Q: Which surface of the target, a tail completion protein, does this 90-residue minibinder cover?

Target sequence: MEFPDAETVVMDLLEQVAYTCTMAGPETPMPHIRVSRVGGTDDDVTDFPEVEVECFANSGAEAKSMARQCRKLIEDAAATKVNGVLIDDTGCLVGHMQIPDIDPDDRRLIATYQLLMRRH

Starting binder: SRTYELRERVRFPGVRTDVRLVAELRDGRLYVTAEATVYRNGRPLYTVTPDMVLDLDARRPDYGEFEVDGIRFSLESDRGYVRNRPQPLR

Here is the predicted structure of the unmutated complex.
């Protein structure tokens, strides 16, 4: 038995919001969502993946709307199944504050989520 | 004189804390206040407001931390972003 692939689980959940990928390039559609596992720990029973979600949009308003949809989907996924994978909980969020006076690109928003998943 | 806000819900097994981070940018420094509300059995019990200052030197990130209800909050600045990384104390 092994832990579910957190990137795949989050991509399956978020594909309803926009084109979702793990690697982006010049041919990637706009808007899109990039999903990356950036950390987390496990024990013999439970995985605690940290998954970074980047929303790329044509405007700041669109990026904010996408990010809100992604957050709601991930928070609501606690105690549900995504393509047969049980998400036991969505826990601690790693948040990002963008400070446009220093980096004015508001068409890209980053958030990091932690999931709790068991071996299946 | 500009302010920025991040709201987070921190959930670990047995722990729930709602955190509002407010940051004010002044003279190349970020003055951060966290308002953390601790919940037990779905009821808010208390709110704490730790403060910190981050220097936004573009050459390297700055770090700050505070602790609420057995959770360590780590703030890291990097090129126009501040990342908050909650971790339970062991």
């Amino acid at each position: 038995m092994e832990f579910p692939d957190a990137e795949t689980v989050v991509m399956d959940l978020l594909e309803q919001v926009a084109y979702t990928c793990t690697m982006a390039g010049p041919e990637t559609p706009m808007p899109h969502i990039r999903v990356s596992r950036v950390g987390g720990t496990d024990d013999d029973v439970t995985d605690f993946p940290e998954v970074e979600v980047e929303c790329f949009a044509n405007s700041g308003a669109e990026a904010k709307s996408m990010a809100r949809q992604c957050r709601k989907l991930i928070e609501d996924a606690a105690a549900t199944k995504v393509n047969g994978v049980l998400i036991d909980d969505t826990g601690c969020l790693v948040g990002h504050m963008q400070i446009p006076d220093i980096d004015p690109d508001d068409r890209r928003l980053i958030a990091t989520y932690q999931l709790l998943m068991r071996r299946h | 004189s500009r302010t920025y806000e991040l709201r987070e819900r921190v959930r670990f097994p047995g722990v729930r804390t709602d955190v509002r981070l407010v940051a004010e940018l002044r003279d190349g420094r970020l003055y951060v206040t966290a308002e953390a509300t601790v919940y037990r059995n779905g009821r808010p019990l208390y709110t704490v407001t730790p403060d910190m200052v981050l220097d936004l030197d573009a050459r390297r990130p700055d770090y700050g931390e505070f602790e609420v209800d057995g959770i360590r909050f780590s703030l890291e600045s990097d090129r126009g972003y501040v990342r908050n990384r909650p971790q339970p104390l062991r």

A: It covers an exposed strand, around target G95 to M97, and the loop that follows. Binder strand 8 pairs with that strand through backbone hydrogen bonds, while binder strand 1 reaches from the loop to a helix carrying target R71 and E75. All structures and binding changes here are predictions, not measurements.

Q: Binder F12, in strand 1, grazes target Q114. After F12G, does predicted binding go down?

A: Yes, it goes down, and no reliable binding pose emerges. So faint a contact hardly explains the loss.

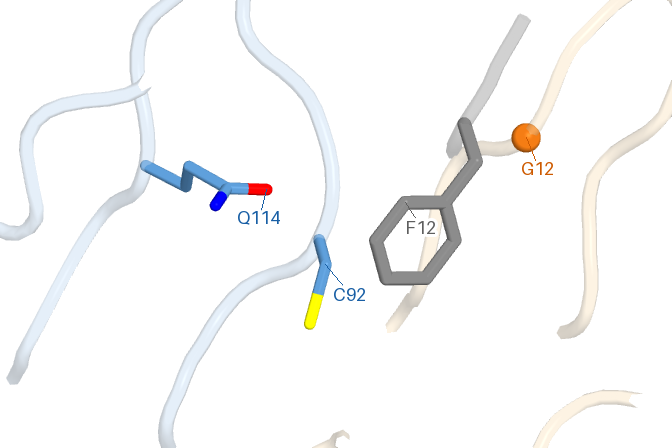
F12G overlaid on the earlier pose near target C92 and Q114, with the old side chain gray, the new residue orange and target residues blue. Here and below, any dashes link polar atoms that lie close in one sampled model; a bond that most other predictions lack is treated as absent in the text.

Q: Binder R85, in strand 8, forms a salt bridge with target E50 and rests on target V94. Would R85S be expected to raise or lower binding?

A: Lower it, most likely. The binder's placement becomes uncertain, perhaps because serine has neither the charge nor the reach for those contacts.

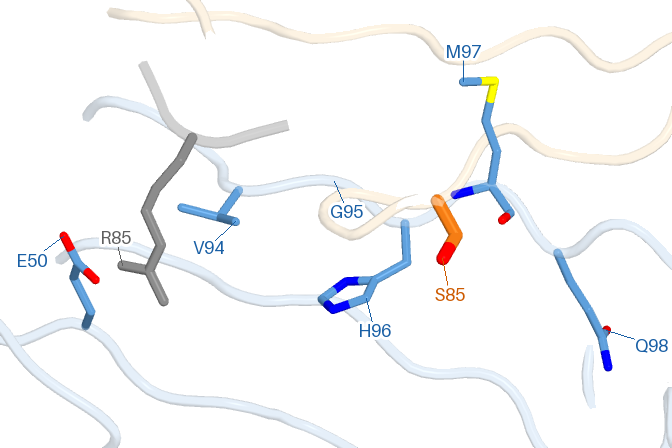
R85S overlaid on the earlier pose, with target E50 and V94 to Q98.

Q: Binder R7, in strand 1, hydrogen-bonds through its backbone to target R71. Could R7N give a tighter hold?

A: No, a looser hold is predicted, without a dependable pose. Asparagine offers the same backbone, so that contact leaves the result unexplained.

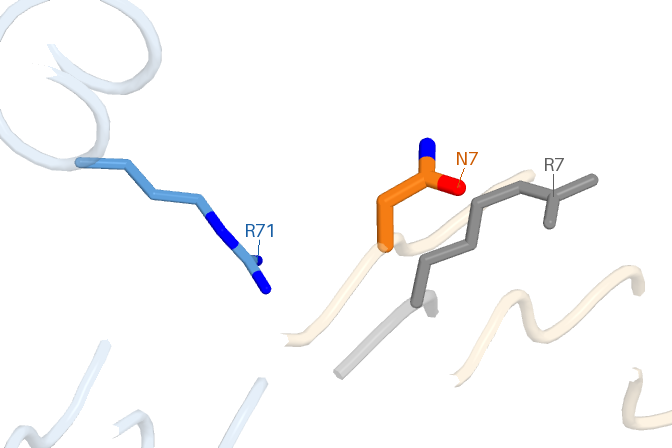
R7N beside target R71.

Q: In E5S+P13D+N84Y, the original E5 brushes target M97, loop residue P13 has no steady contact, and N84 pairs backbones with target G95. Is predicted affinity enhanced?

A: No, diminished, and the pose is uncertain. No single change can be blamed, and the starting binder remains the best design so far.

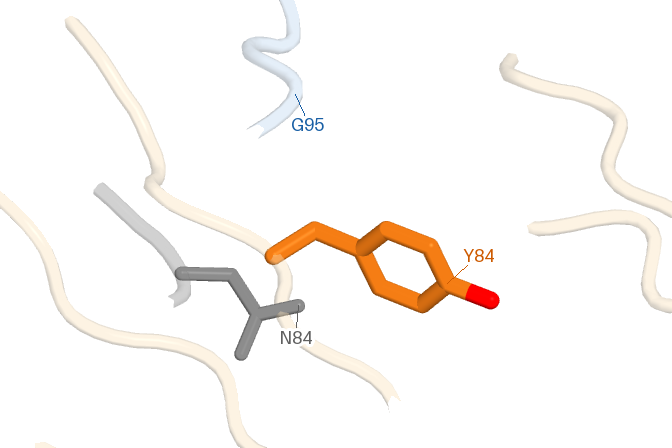
N84Y beside target G95.

Q: Binder R11 lies against target G91, N84 pairs with target G95, and P86 skims target C92 and L93. Briefly: R11I+N84Y+P86L and predicted binding?

A: It improves greatly, making this the best design so far. I11 packs against target D89 and Q114, with a backbone hydrogen bond to the latter. Y84 keeps the pairing and lies across target G95, H96 and M97. L86 touches target L93 and pairs with its backbone, plausibly because leucine has the amide hydrogen that proline lacks.

Elsewhere, binder E8 gains a salt bridge to target R71 and binder V10 meets target L93, while binder Y4 and L6 lose some contacts. All three changes carry forward, with the credit shared.

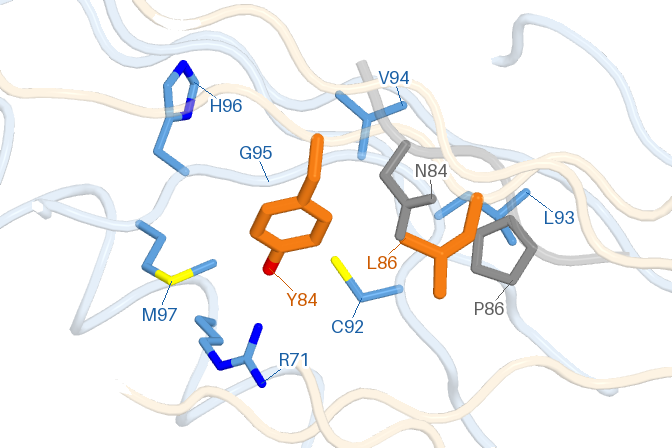
N84Y and P86L with target R71 and C92 to M97.

Q: In binder strand 2, R16 grazes target D89 and L21 rests on target M97, which binder Y84 also covers. R16Q+L21Q+Y84L: keep or toss?

A: Toss; predicted binding worsens sharply, with no trustworthy pose. Losing a ring and adding polarity around the target's methionine may spoil hydrophobic packing, though neither change is isolated.

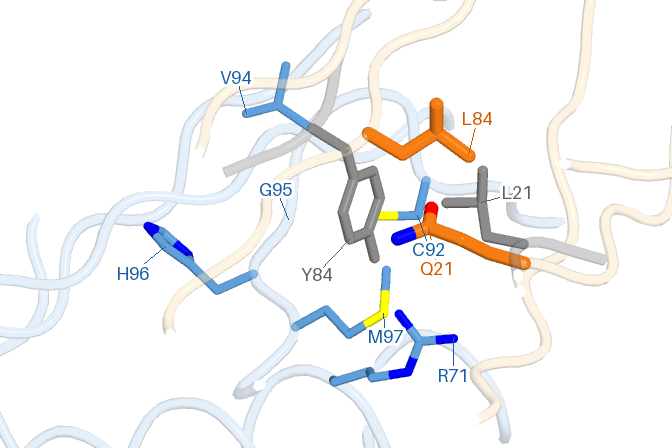
Y84L and L21Q overlaid on the earlier pose, near target G95, H96 and M97.

Q: Binder E8 bridges to target R71 and touches target C92. R16 only brushes target D89, as loop residue R79 does target I102 and P104. After E8F+R16D+R79K, does predicted binding go down?

A: Yes, a long way, and the binder has no convincing placement. Phenylalanine cannot form the salt bridge, which may be part of the cause.

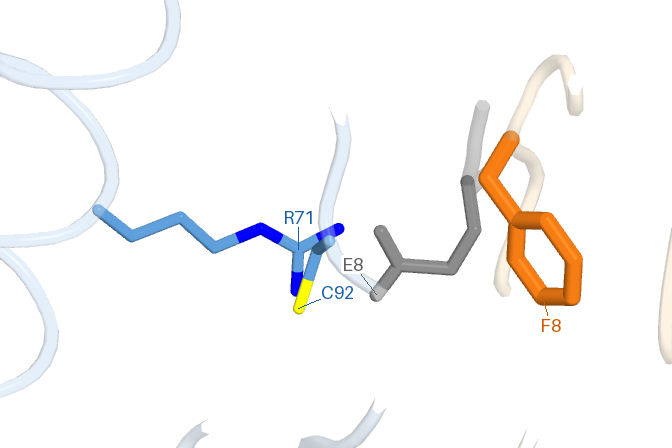
E8F with target R71 and C92.

Q: E8A alone trims away that partner of target R71. Relative to the best design so far, should it raise or lower binding?

A: Lower it, by the prediction. A8 scarcely reaches target R71 or C92, suggesting that glutamate's charge and length are useful here.

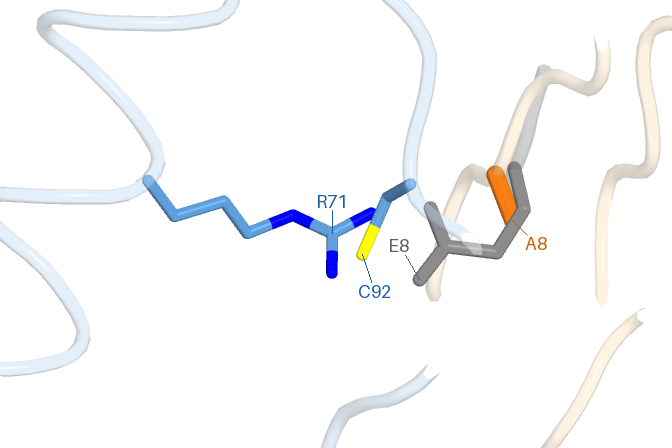
E8A with target R71 and C92.

Q: In binder strand 1, L6 sits on target M97 and V10 on target L93, while loop residue R59 grazes target I102. Could L6N+V10W+R59M tighten the hold?

A: No, the modelled hold is much looser and the pose unreliable. Asparagine may be too polar for its spot, or tryptophan too bulky, but their effects cannot be separated.

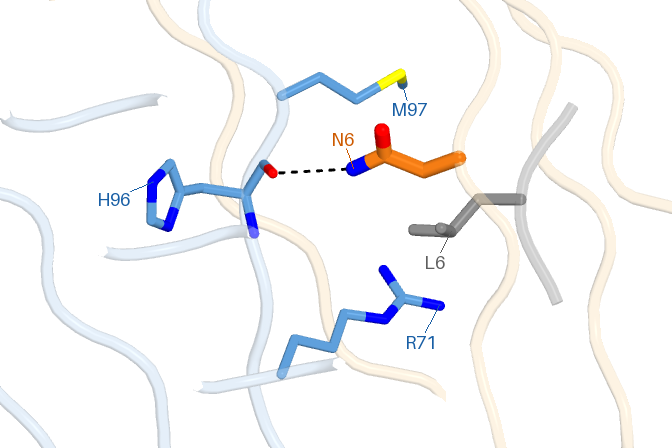
L6N with target R71, H96 and M97.

Q: E8Q+F12D+L86I alters the salt bridge to target R71, a faint contact with target F48, and the residue paired with target L93. Is predicted affinity enhanced?

A: No, diminished. Q8 makes a hydrogen bond in place of the salt bridge, and D12 stays peripheral. I86 retains the backbone pairing, but neither it nor binder V10 packs against target L93. Lost charge attraction and lost packing could both contribute.

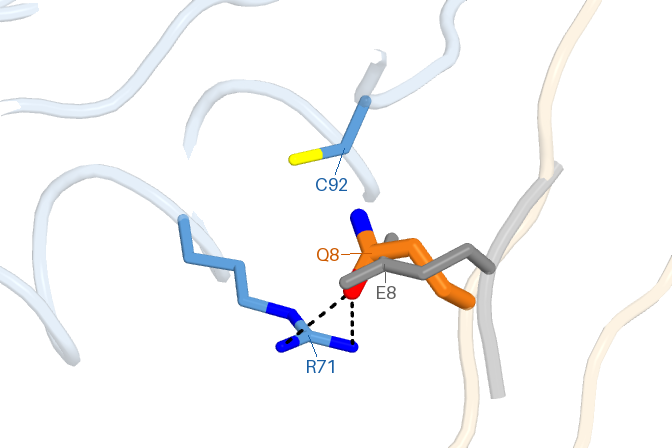
E8Q with target R71 and C92.

Q: Binder I11 contacts target D89 and Q114. In the binder's loops, A58 has no steady partner and R79 skims target I102 and P104. Briefly: I11V+A58L+R79K and binding?

A: Essentially no predicted effect, so these are not carried forward. V11 preserves isoleucine's contacts, as suits a similar branched side chain, and K79 grazes target P104. L58 meets target I99 and I102, yet the combination brings no net gain.

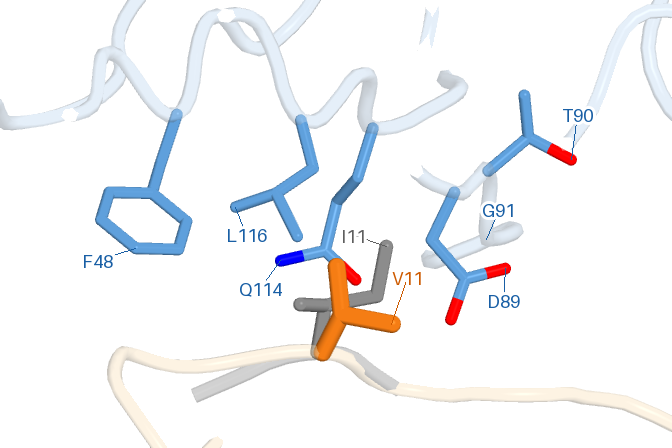
I11V among target F48, D89, T90, G91, Q114 and L116.

Q: Binder Y84 covers target G95 to M97. Y84W: keep or toss?

A: Toss; computed binding worsens. W84 spreads over target C92 to H96, but binder L6 loses its packing with target M97, and binder I11 with target Q114. The larger ring may unsettle the surrounding fit.

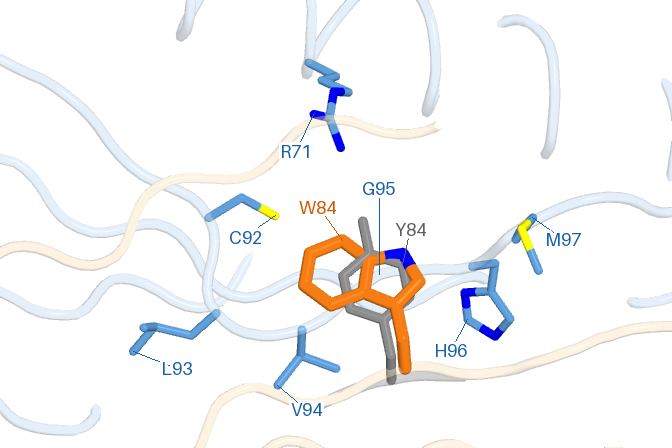
Y84W with target R71 and C92 to M97.

Q: E8D shortens the acid that meets target R71 and C92. Does predicted binding go down?

A: Yes, steeply. D8 keeps both contacts, salt bridge included, but its negative charge lies close to target E75. Repulsion is a likely reason why even this conservative change is so costly.

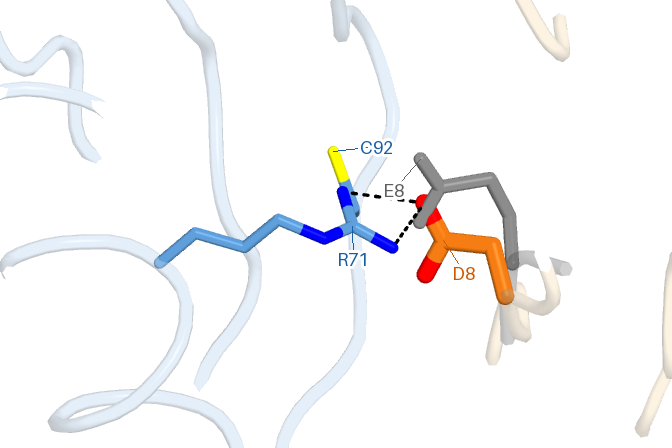
E8D with target R71 and C92.

Q: In the best design so far, binder F12 lightly touches target F48. Would F12G be expected to raise or lower binding here?

A: Raise it, most likely, and this becomes the best design so far. G12 still only grazes target F48. Binder R9 gains a hydrogen bond to target T90, while binder L86 loses its packing against target L93. Glycine's flexibility may let strand 1 settle better. Since the same change hurts the starting binder, the benefit seems to depend on the changes already kept.

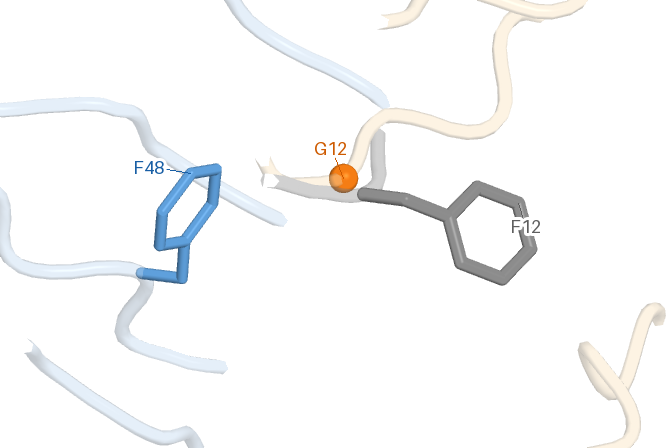
F12G beside target F48.

Q: Binder R9 now forms a salt bridge with target D89 and hydrogen-bonds to target T90 and the backbones of target E75 and C92. Binder R7 has its backbone bond to target R71, and R79 brushes target I102. Could R7H+R9Y+R79V tighten the hold?

A: No, a looser hold is expected. H7 has no steady contact, Y9 merely skims target E75, and V79 grazes target D103. Binder E8 and I11 also lose packing. Dismantling the polar network around R9 is a plausible cause, though it is not isolated.

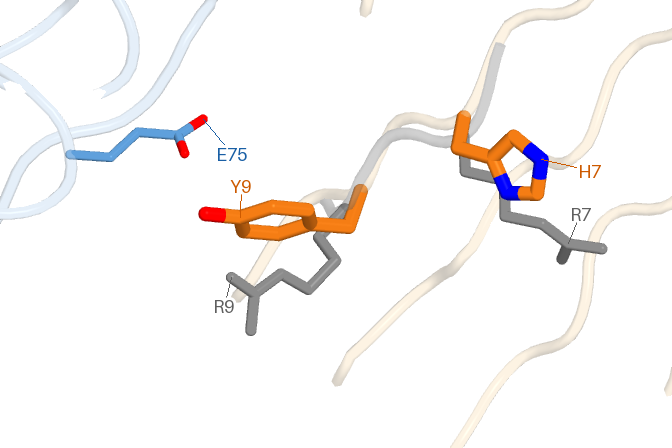
R9Y and R7H with target E75, the old binder overlaid on the new pose.

Q: R7N+R9K+S77F replaces the same two arginines, plus S77 in binder strand 7, which has no steady contact. Is predicted affinity enhanced?

A: No, greatly diminished. N7 keeps the backbone bond, and K9 holds target D89 and C92 but loses target E75 and T90. F77 packs against target I99 and I102, and binder Y84 gains a hydrogen bond to target R71. These additions apparently fail to offset the losses.

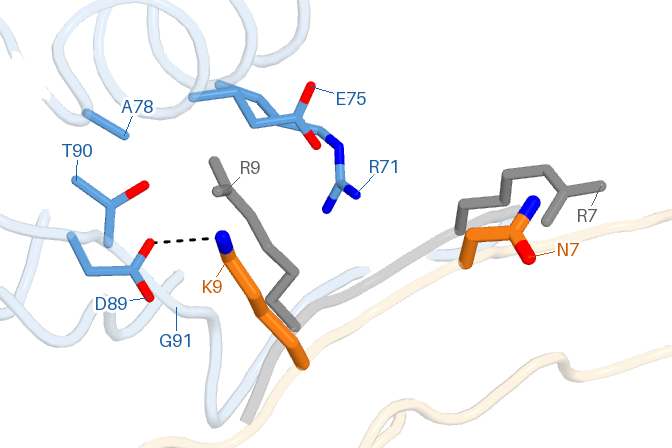
R9K and R7N with target R71, E75, D89 and T90.

Q: Briefly: R9K alone, at the position linking target E75, D89, T90 and C92, and binding?

A: It impairs predicted binding. The salt bridge and backbone pairing survive, but the hydrogen bonds to target E75 and T90 disappear. Charge alone seems insufficient: arginine's broad guanidinium group can span partners that lysine's amine cannot.

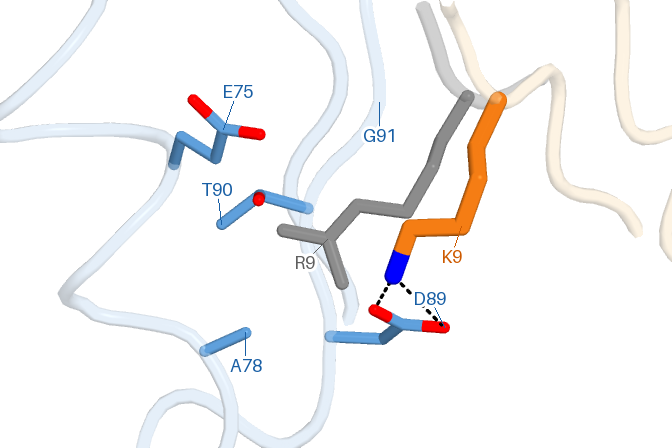
R9K with target E75, A78, D89, T90 and G91.

Q: Binder E5 now has no steady contact, R9 has its polar network, and R79 grazes target I102. E5S+R9K+R79Q: keep or toss?

A: Toss; modelled binding is far worse. K9 retains only the salt bridge, losing even the backbone pairing with target C92, which may deepen the loss. S5 and Q79 make little or no contact, and new contacts from binder V82 and Y84 do not rescue the design.

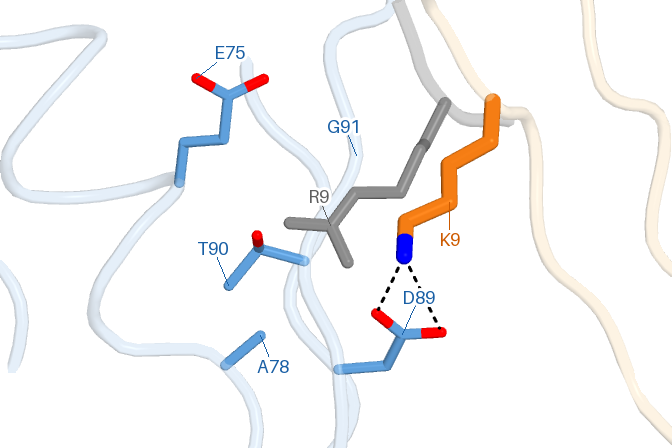
R9K near target E75, A78 and D89 to G91.

Q: E8F+R9K+V48I changes the binder's salt-bridge partners for target R71 and D89, plus a strand 4 residue with no steady contact. Does predicted binding go down?

A: Yes, it goes down. F8 touches target C92 without the salt bridge, K9 again lacks the bonds to target E75 and T90, and I48 stays out of contact. The loss fits the earlier single changes at binder positions 8 and 9.

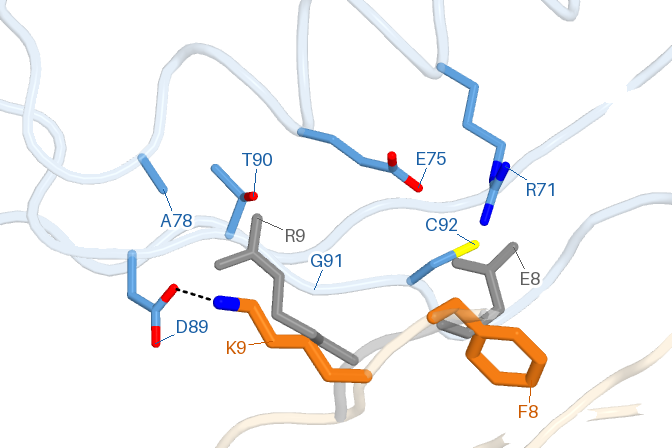
R9K and E8F with target R71, E75, D89, T90 and C92.

Q: Which design is best overall?

A: The one carrying R11I+F12G+N84Y+P86L. It is predicted to bind far better than the start, with a confidently modelled interface.

Final binder: SRTYELRERVIGPGVRTDVRLVAELRDGRLYVTAEATVYRNGRPLYTVTPDMVLDLDARRPDYGEFEVDGIRFSLESDRGYVRYRLQPLR

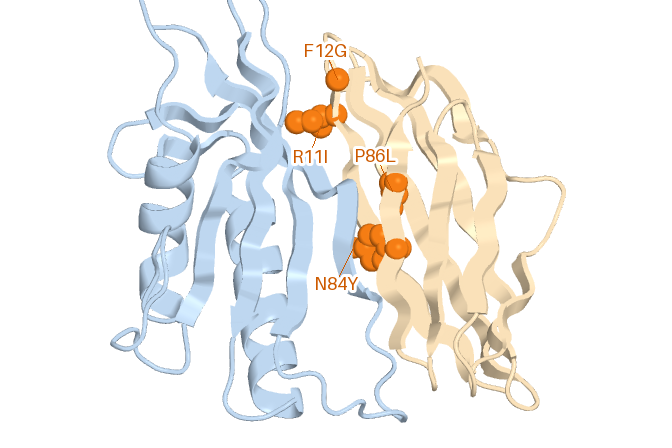
The final complex, with the target pale blue, the binder pale orange and side chains that differ from the start as orange spheres.

Q: What does this target want from a binder?

A: The predictions favor backbone pairing along its exposed strand, with binder V82, Y84 and L86 facing target M97, G95 and L93. They prefer tyrosine to tryptophan at binder position 84, and arginine to serine at 85. Leucine at 86 and isoleucine at 11 belong to the most helpful combination, though neither is isolated, and valine appears tolerable at 11. Binder L6 and L21 provide hydrophobic cover for target M97, while binder R2 and Y4 hold the loop at target D101.

Along binder strand 1, the predictions favor precise polar chemistry: glutamate at 8 for target R71, and arginine at 9 for target E75, D89 and T90. Arginine is also preferred at 7, for unclear reasons, and glycine at 12 helps only in the improved setting. The computed outcomes argue against shortening or neutralizing binder E8, swapping binder R9 for lysine, or assuming that extra contacts will improve predicted binding.